Engineer: The target is a DUF1987 domain-containing protein from Bacteroidota: MNKLFISPAKGTFGIHFDPKRGIFEISGNSFPPNAMEFFEPIVEWVNKFLSDEPKAPISIVFKVNYFNTSSSKYIYKILELFHKNHEKFNNVKLIWHTHDSEDELYEDWRSLIQDLDIPHEVVYKE

The starting nanobody, numbered sequentially along its chain, is: EVQLQESGGGLVQAGGSLRLSCAASGRTSSARAMGWFRQAPGKEREFVAEIRRRRGRTYYADSVKGRFTISRDNAKNTVYLQMNSLKPEDTAVYYCAALYLYGGAHAYWGQGTQVTVSS

Structure prediction before any mutation:
Amino acid sequence: MNKLFISPAKGTFGIHFDPKRGIFEISGNSFPPNAMEFFEPIVEWVNKFLSDEPKAPISIVFKVNYFNTSSSKYIYKILELFHKNHEKFNNVKLIWHTHDSEDELYEDWRSLIQDLDIPHEVVYKE
Amino acid sequence: EVQLQESGGGLVQAGGSLRLSCAASGRTSSARAMGWFRQAPGKEREFVAEIRRRRGRTYYADSVKGRFTISRDNAKNTVYLQMNSLKPEDTAVYYCAALYLYGGAHAYWGQGTQVTVSS
């Protein structure tokens, strides 16, 4: 399956999903004019990738500065898809990158994923 | 269980101004974010503006930046959208949104208020 690349823009996430390496990176800011238009192709790609029920390790990497209300719903939808695979194979982890000890978005992200039983960790960047 | 009541829509000539209000009720905790989306006839709902609770950071769609200002009154649990220099392209139903985060994203929407900008 080919990589998914979306270049970061002012108001839409950068996406770099590499199925061969199992590294799925989300970066930047997300407040797209039309969240469905931006996210549905990503959701479809993720559904296709997970349809093979991959057992190899999966890391979902967040280098995110902001996400709005409609983006929050799609982020959660994407994470729910990976969670189903994790329930079968225990193969998913989440990685949050921060460079600020007062990262208010990290608190929002933690609340968002609170009921997903997926291992997660925080990485500090300079 | 969360109710959002928008007000302030109406008919205005191009170049004019309107101020939208949205009051939230039905929960004791404040929303993590409140904002505005809009939907023109035959189009998908699109993002307009949002304000975060904690530090009050604001975000705007490019199409409204510099013309619209979002603000919040936490005591009234109310968000406002000041719309200046209105254009016919701003004609839409404007929806208030409130975001709660607790095991997923729980977004609540108002019924909408019509804004019509005539040339």

Analyst: All structures and outcomes here come from computation, not from experiment.

Engineer: What does R54L/G103L, in the binder's CDR2 and CDR3, do?

Analyst: It gives a much poorer predicted binder. In the parent, R54 forms a salt bridge with target E107 and rests against target E104, while G103 shares a backbone hydrogen bond with target S111. The variant cannot be placed reliably. Losing a positive charge beside acidic residues could matter, as could losing glycine's flexibility.

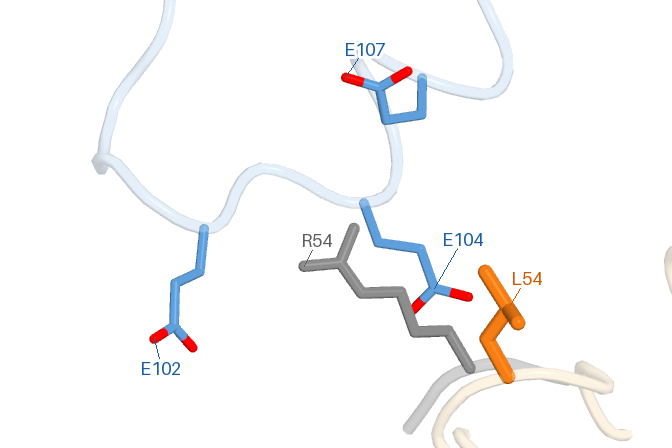
Binder R54L beside target E102, E104 and E107, with the old side chain gray, the new one orange and the target's residues blue. Dashes in these pictures mark polar contacts in a single prediction; the text goes by what most predictions agree on, which may be fewer bonds.

Engineer: How about S30I/Y102S/H106N, in CDR1 and CDR3?

Analyst: This is a far poorer predicted binder, with no dependable docking. Of the replaced residues, only Y102 steadily touches the target, lying against its Q114 and hydrogen-bonding to it. The contacts do not show which replacement is responsible.

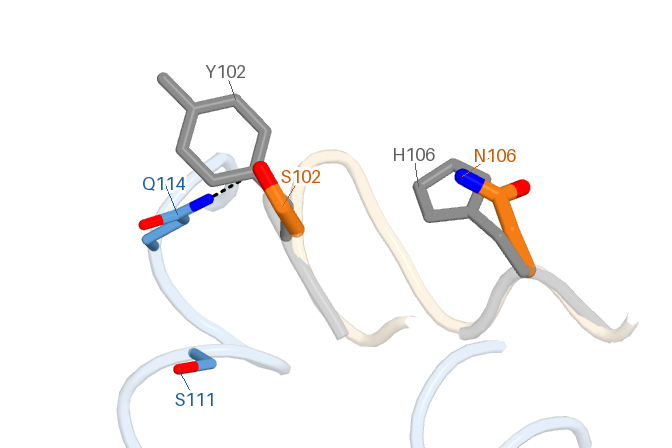
Binder Y102S/H106N with target S111 and Q114.

Engineer: And L99K/Y102I, both in CDR3?

Analyst: The result is a much poorer predicted binder. The parent's L99 sits against target T69 and S72, where a long, positive lysine may fit badly, and isoleucine at 102 has no side-chain group to hydrogen-bond with target Q114. Both explanations are inferences, since the variant's placement is uncertain.

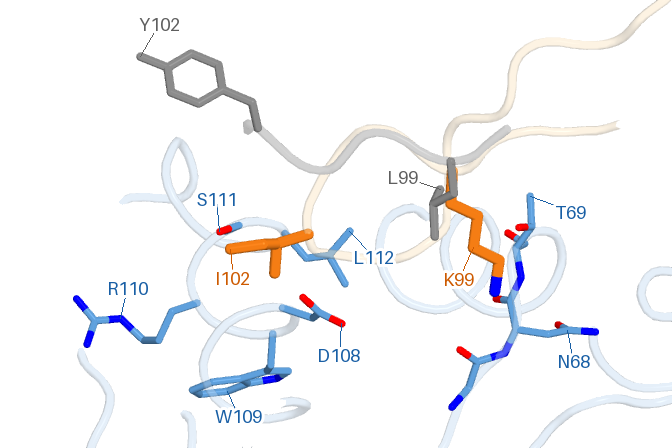
Binder L99K/Y102I laid onto the parent's pose, with target residues including T69, D108 and S111.

Engineer: What happens with L99A alone?

Analyst: It makes a far poorer predicted binder, without a trustworthy pose. Alanine probably leaves a gap where leucine meets target T69 and S72, suggesting that this position needs some reach.

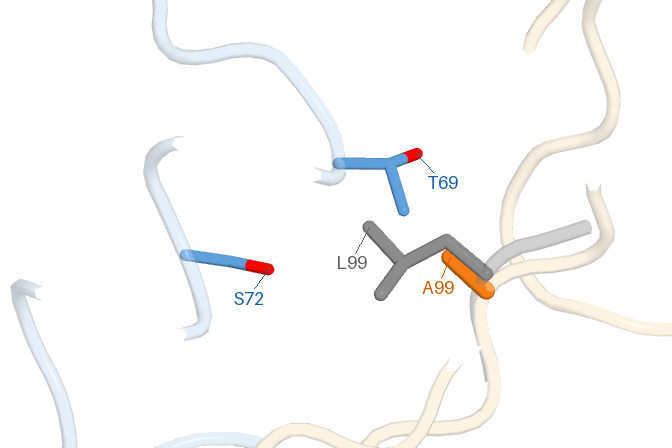
Binder L99A with target T69 and S72.

Engineer: What about Y59L, in CDR2?

Analyst: That variant is a much poorer predicted binder. The parent's Y59 lies against target Y66. Leucine stays hydrophobic but has a different shape, which may fit less well in this parent, though no reliable model of the new contact emerges.

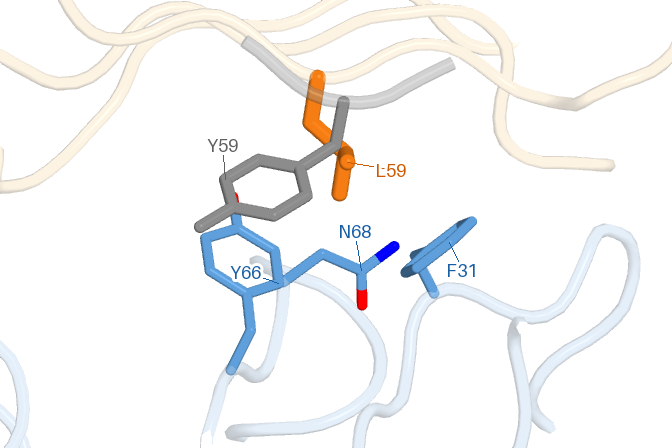
Binder Y59L with target F31, Y66 and N68.

Engineer: How does A97S/L101E/Y102F, all in CDR3, fare?

Analyst: It is a far poorer predicted binder, and its position on the target is unresolved. In the parent, A97 grazes target T69, L101 rests on target D108 and S111, and Y102 hydrogen-bonds to target Q114. Glutamate at 101 could be repelled by that aspartate, but its effect cannot be separated from the added hydroxyl at 97 or the lost one at 102.

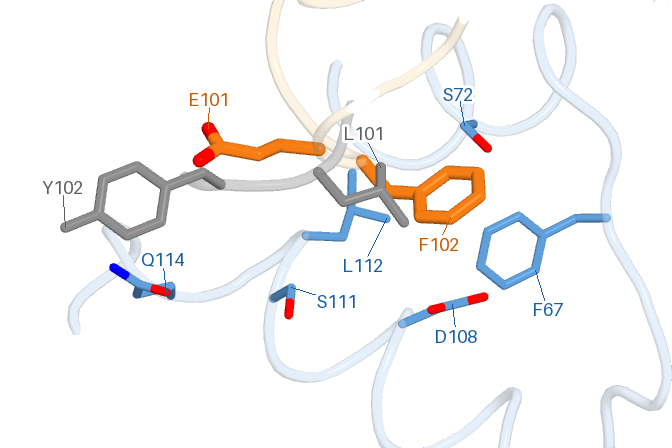
Binder L101E/Y102F laid onto the parent's pose, with target residues including D108, S111 and Q114.

Engineer: What does Y59H give?

Analyst: A much poorer predicted binder, with no settled pose. Histidine offers a smaller, more polar ring where tyrosine meets target Y66, so simply having a ring there appears insufficient.

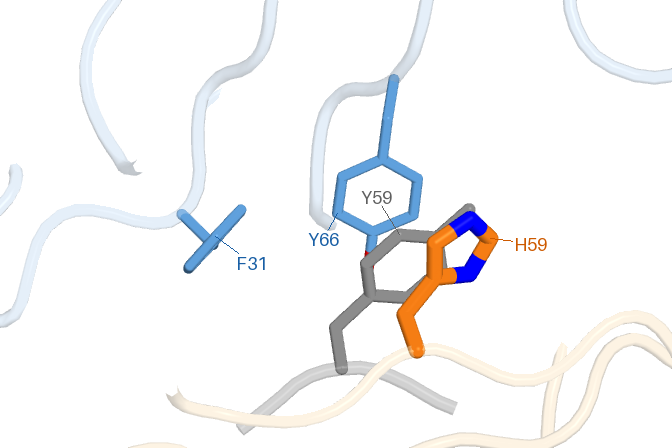
Binder Y59H with target F31 and Y66.

Engineer: And A105S, in CDR3?

Analyst: The variant is a far poorer predicted binder. The parent's A105 nestles against target S72 and K73. An added hydroxyl may crowd that spot or be buried without a partner, but the variant docks too uncertainly to tell.

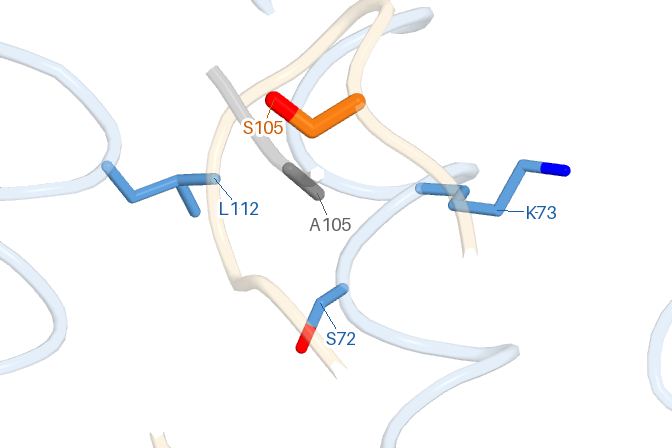
Binder A105S laid onto the parent's pose, with target S72, K73 and L112.

Engineer: What about Y102S by itself?

Analyst: It is a better predicted binder and becomes the parent. Serine keeps a hydrogen bond to target Q114 while giving up tyrosine's packing against it, so the ring seems dispensable. This also suggests that the trouble in S30I/Y102S/H106N comes from the other replacements or from the combination.

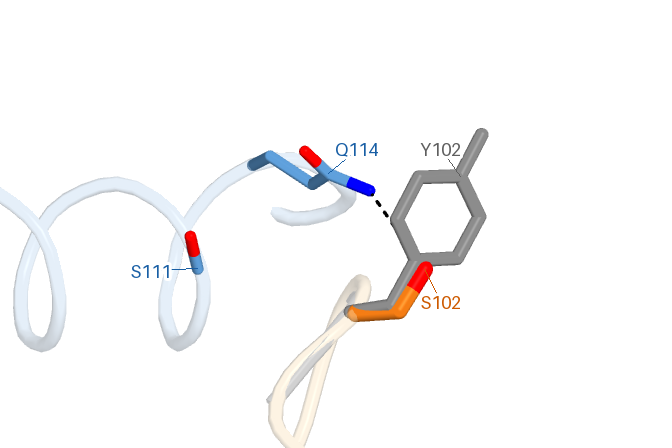
Binder Y102S with target S111 and Q114.

Engineer: On that parent, what does L99E/H106V do in CDR3?

Analyst: The pair yields a better predicted binder, and both replacements carry forward. E99 keeps leucine's contact with target T69 and adds a hydrogen bond to target S72, plausibly because a carboxylate suits these hydroxyl-bearing residues. Position 106 has no steady contact before or after, though it may contribute indirectly.

Elsewhere, binder R32 gains hydrogen bonds to the backbone of target F67 and N68 and loses its bond to target S111. Binder R52 lets go of the target F67 backbone, and binder R54 loses its salt bridge to target E107. Neither replacement can take sole credit.

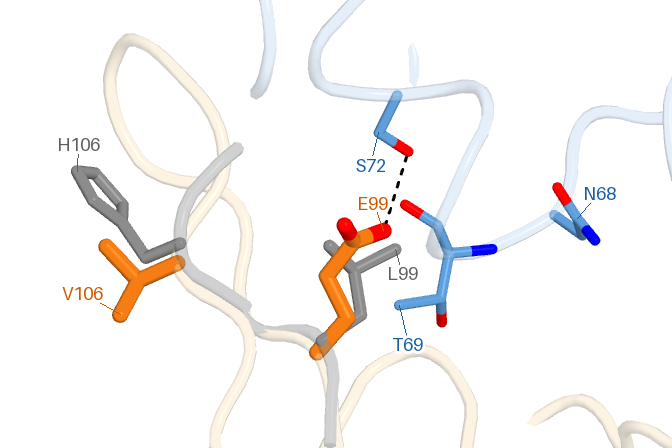
Binder L99E/H106V with target N68, T69 and S72.

Engineer: How about R32V/R54H/Y59W, across CDR1 and CDR2?

Analyst: This one is a poorer predicted binder, so the parent stays. Binder R32 forms a salt bridge with target D108 and hydrogen bonds with target S72 and the backbone of F67 and N68, whereas valine only brushes D108. H54 keeps arginine's contacts with target E104, and W59 keeps those with target F31 and Y66 while also reaching N29. Losing the R32 network is the likeliest cause, although it is not isolated.

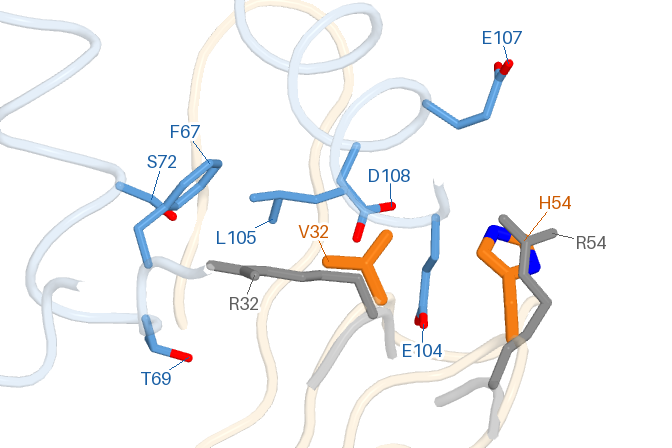
Binder R32V/R54H with target residues including F67, S72, E104 and D108.

Engineer: And R32W/L101M/G104W, in CDR1 and CDR3?

Analyst: Together they make a much poorer predicted binder that finds no convincing placement. Tryptophan at 32 cannot reproduce the salt bridge to target D108. The parent's L101 lies against target D108, S111 and L112, and its G104 shares a backbone hydrogen bond with target L112. Methionine may alter that fit, and tryptophan in place of glycine may prevent such a close approach.

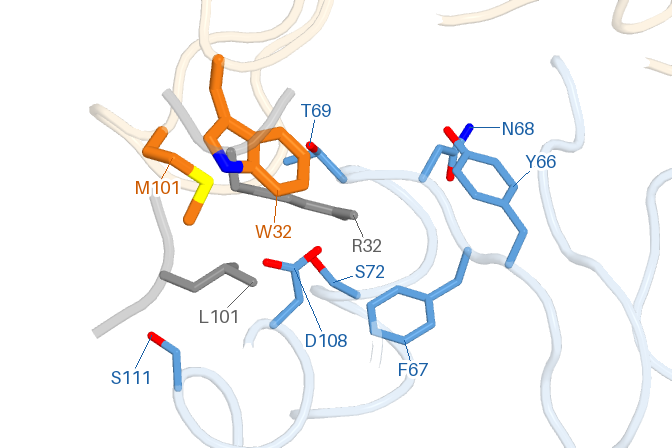
Binder R32W/L101M with target residues including F67, N68, D108 and S111.

Engineer: What is the effect of Y59A?

Analyst: It leaves a poorer predicted binder. Alanine still touches target F31 and Y66, as tyrosine does in this parent, but presumably covers less of their rings. Binder R57 gains contacts with target N65 and Y66, and binder E46 with target P33, apparently without making up the difference.

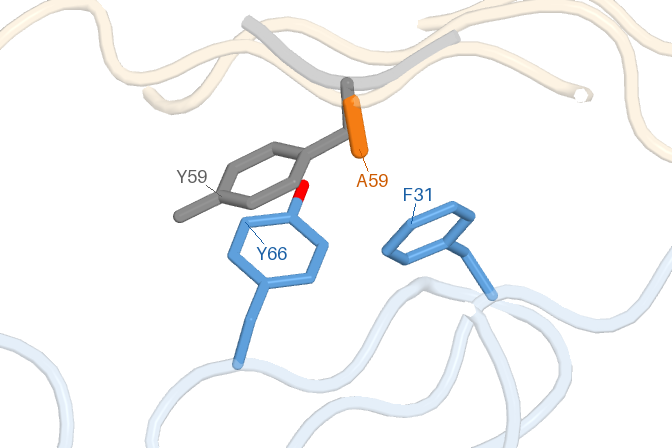
Binder Y59A with target F31 and Y66.

Engineer: What about R52F/L101Y/G104L, in CDR2 and CDR3?

Analyst: A far poorer predicted binder results, with no reliable arrangement on the target. The parent's R52 lies along target Y66, E104 and L105 and forms a salt bridge with that glutamate, which phenylalanine cannot do. Larger side chains at binder 101 and 104 may also crowd the target helix around D108 and L112.

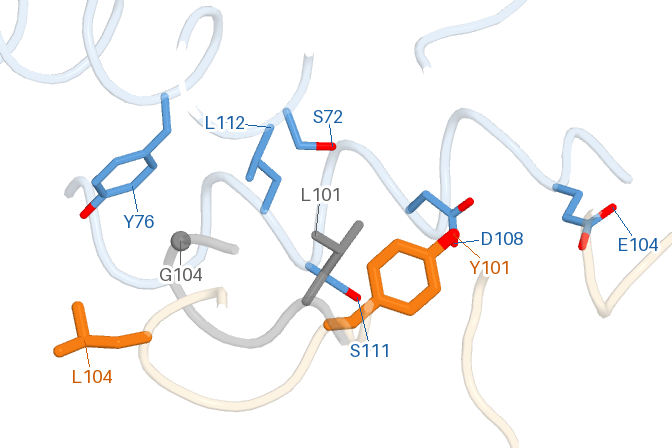
Binder L101Y/G104L laid onto the parent's pose, with target residues including Y76, D108, S111 and L112.

Engineer: How does A33G/Y59V/A107F, with a replacement in each CDR, compare?

Analyst: It is a better predicted binder and takes over as parent. Binder A107 only skims target T69, whereas phenylalanine settles against T69 and S70. V59 keeps tyrosine's contacts with target F31 and Y66, and G33 gives up a marginal contact with target T69.

Nearby, binder R32 exchanges its hydrogen bonds to target N68 and S72 for one to T69. Binder E46 and F47 gain packing against target P33, while binder F37 loses its contact with target T69. Fuller packing at 107 is a plausible reason for the gain, but no variant tests it alone.

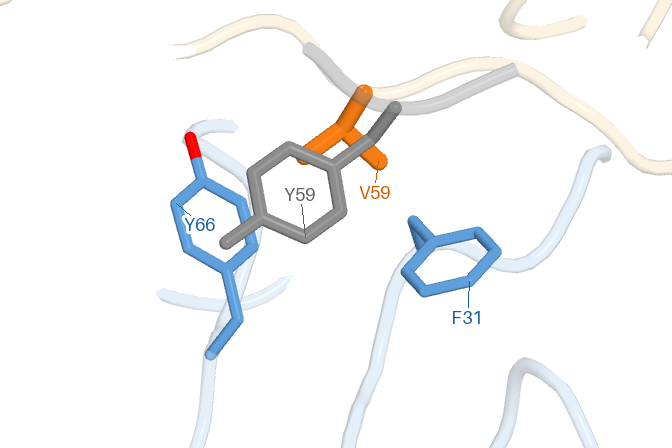
Binder Y59V with target F31 and Y66.

Engineer: And R52Y/L101V/F107Y, in CDR2 and CDR3?

Analyst: That is a much poorer predicted binder, whose pose is uncertain. Tyrosine at 52 cannot keep arginine's salt bridges to target E104 and D108. Valine at 101 has less reach toward target D108 and L112, and tyrosine at 107 adds a hydroxyl to the ring that meets target T69 and S70. Any of these could contribute.

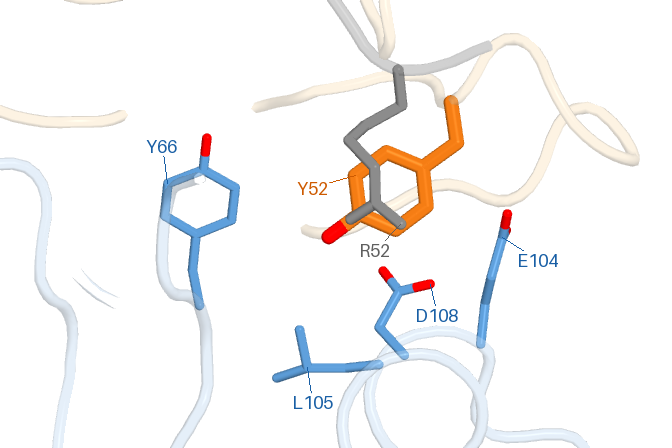
Binder R52Y with target Y66, E104, L105 and D108.

Engineer: What does L101F/G103Y/F107T do in CDR3?

Analyst: It produces a far poorer predicted binder that cannot be docked with confidence. Rings replace L101, which rests against target D108 and L112, and G103, which lightly touches target Y76. Threonine removes the ring lying against target T69 and S70. Crowding in one place and lost packing in another are both possible.

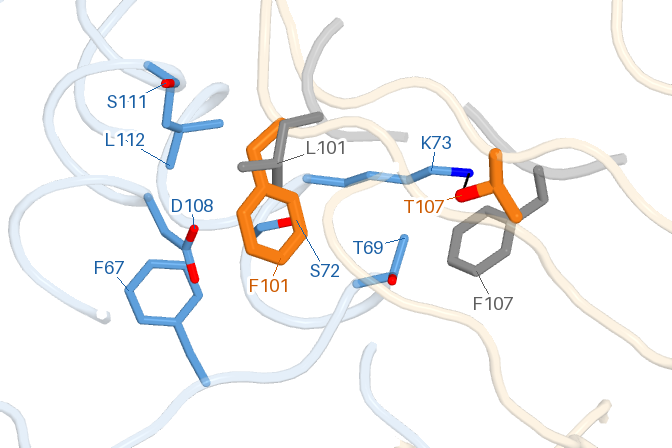
Binder L101F/F107T with target residues including T69, D108 and L112.

Engineer: Which design is best overall?

Analyst: The one carrying A33G/Y59V/L99E/Y102S/H106V/A107F. It is a far better predicted binder than the starting nanobody, with a confidently modelled interface. Its sequence is: EVQLQESGGGLVQAGGSLRLSCAASGRTSSARGMGWFRQAPGKEREFVAEIRRRRGRTVYADSVKGRFTISRDNAKNTVYLQMNSLKPEDTAVYYCAAEYLSGGAVFYWGQGTQVTVSS

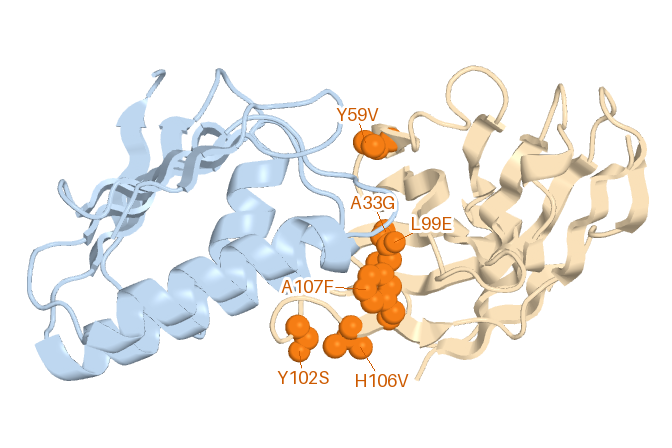
The whole final complex, with the target pale blue, the binder pale orange and the side chains that differ from the start as orange spheres.

Engineer: What does this target want from a binder?

Analyst: The predictions favor positive side chains facing its acidic patch. Binder R32 pairs with target D108, R52 with target E104 and D108, R54 with target E107, and R55 with target E102. Binder F47 covers target F31, P33 and N68, and binder E50 hydrogen-bonds to target Y66 and T69, though no variant tests either position.

Around target T69, the predictions favor glutamate at binder 99 and phenylalanine at 107, each introduced alongside other replacements. Serine is preferred to tyrosine at 102, although its bond to target Q114 is absent from the final model. Binder 59, facing target F31 and Y66, seems to depend on context: valine serves in the best design, yet leucine, histidine and alanine each give poorer predicted binders than their tyrosine parents.

The predictions also favor keeping binder L101 against target D108 and L112, with small residues at binder 103 to 105. They argue directly against alanine at 99 and serine at 105. Removing the arginines at 32, 52 or 54, replacing L101, or enlarging G103 or G104 also looks unfavorable, though that evidence comes only from combined replacements.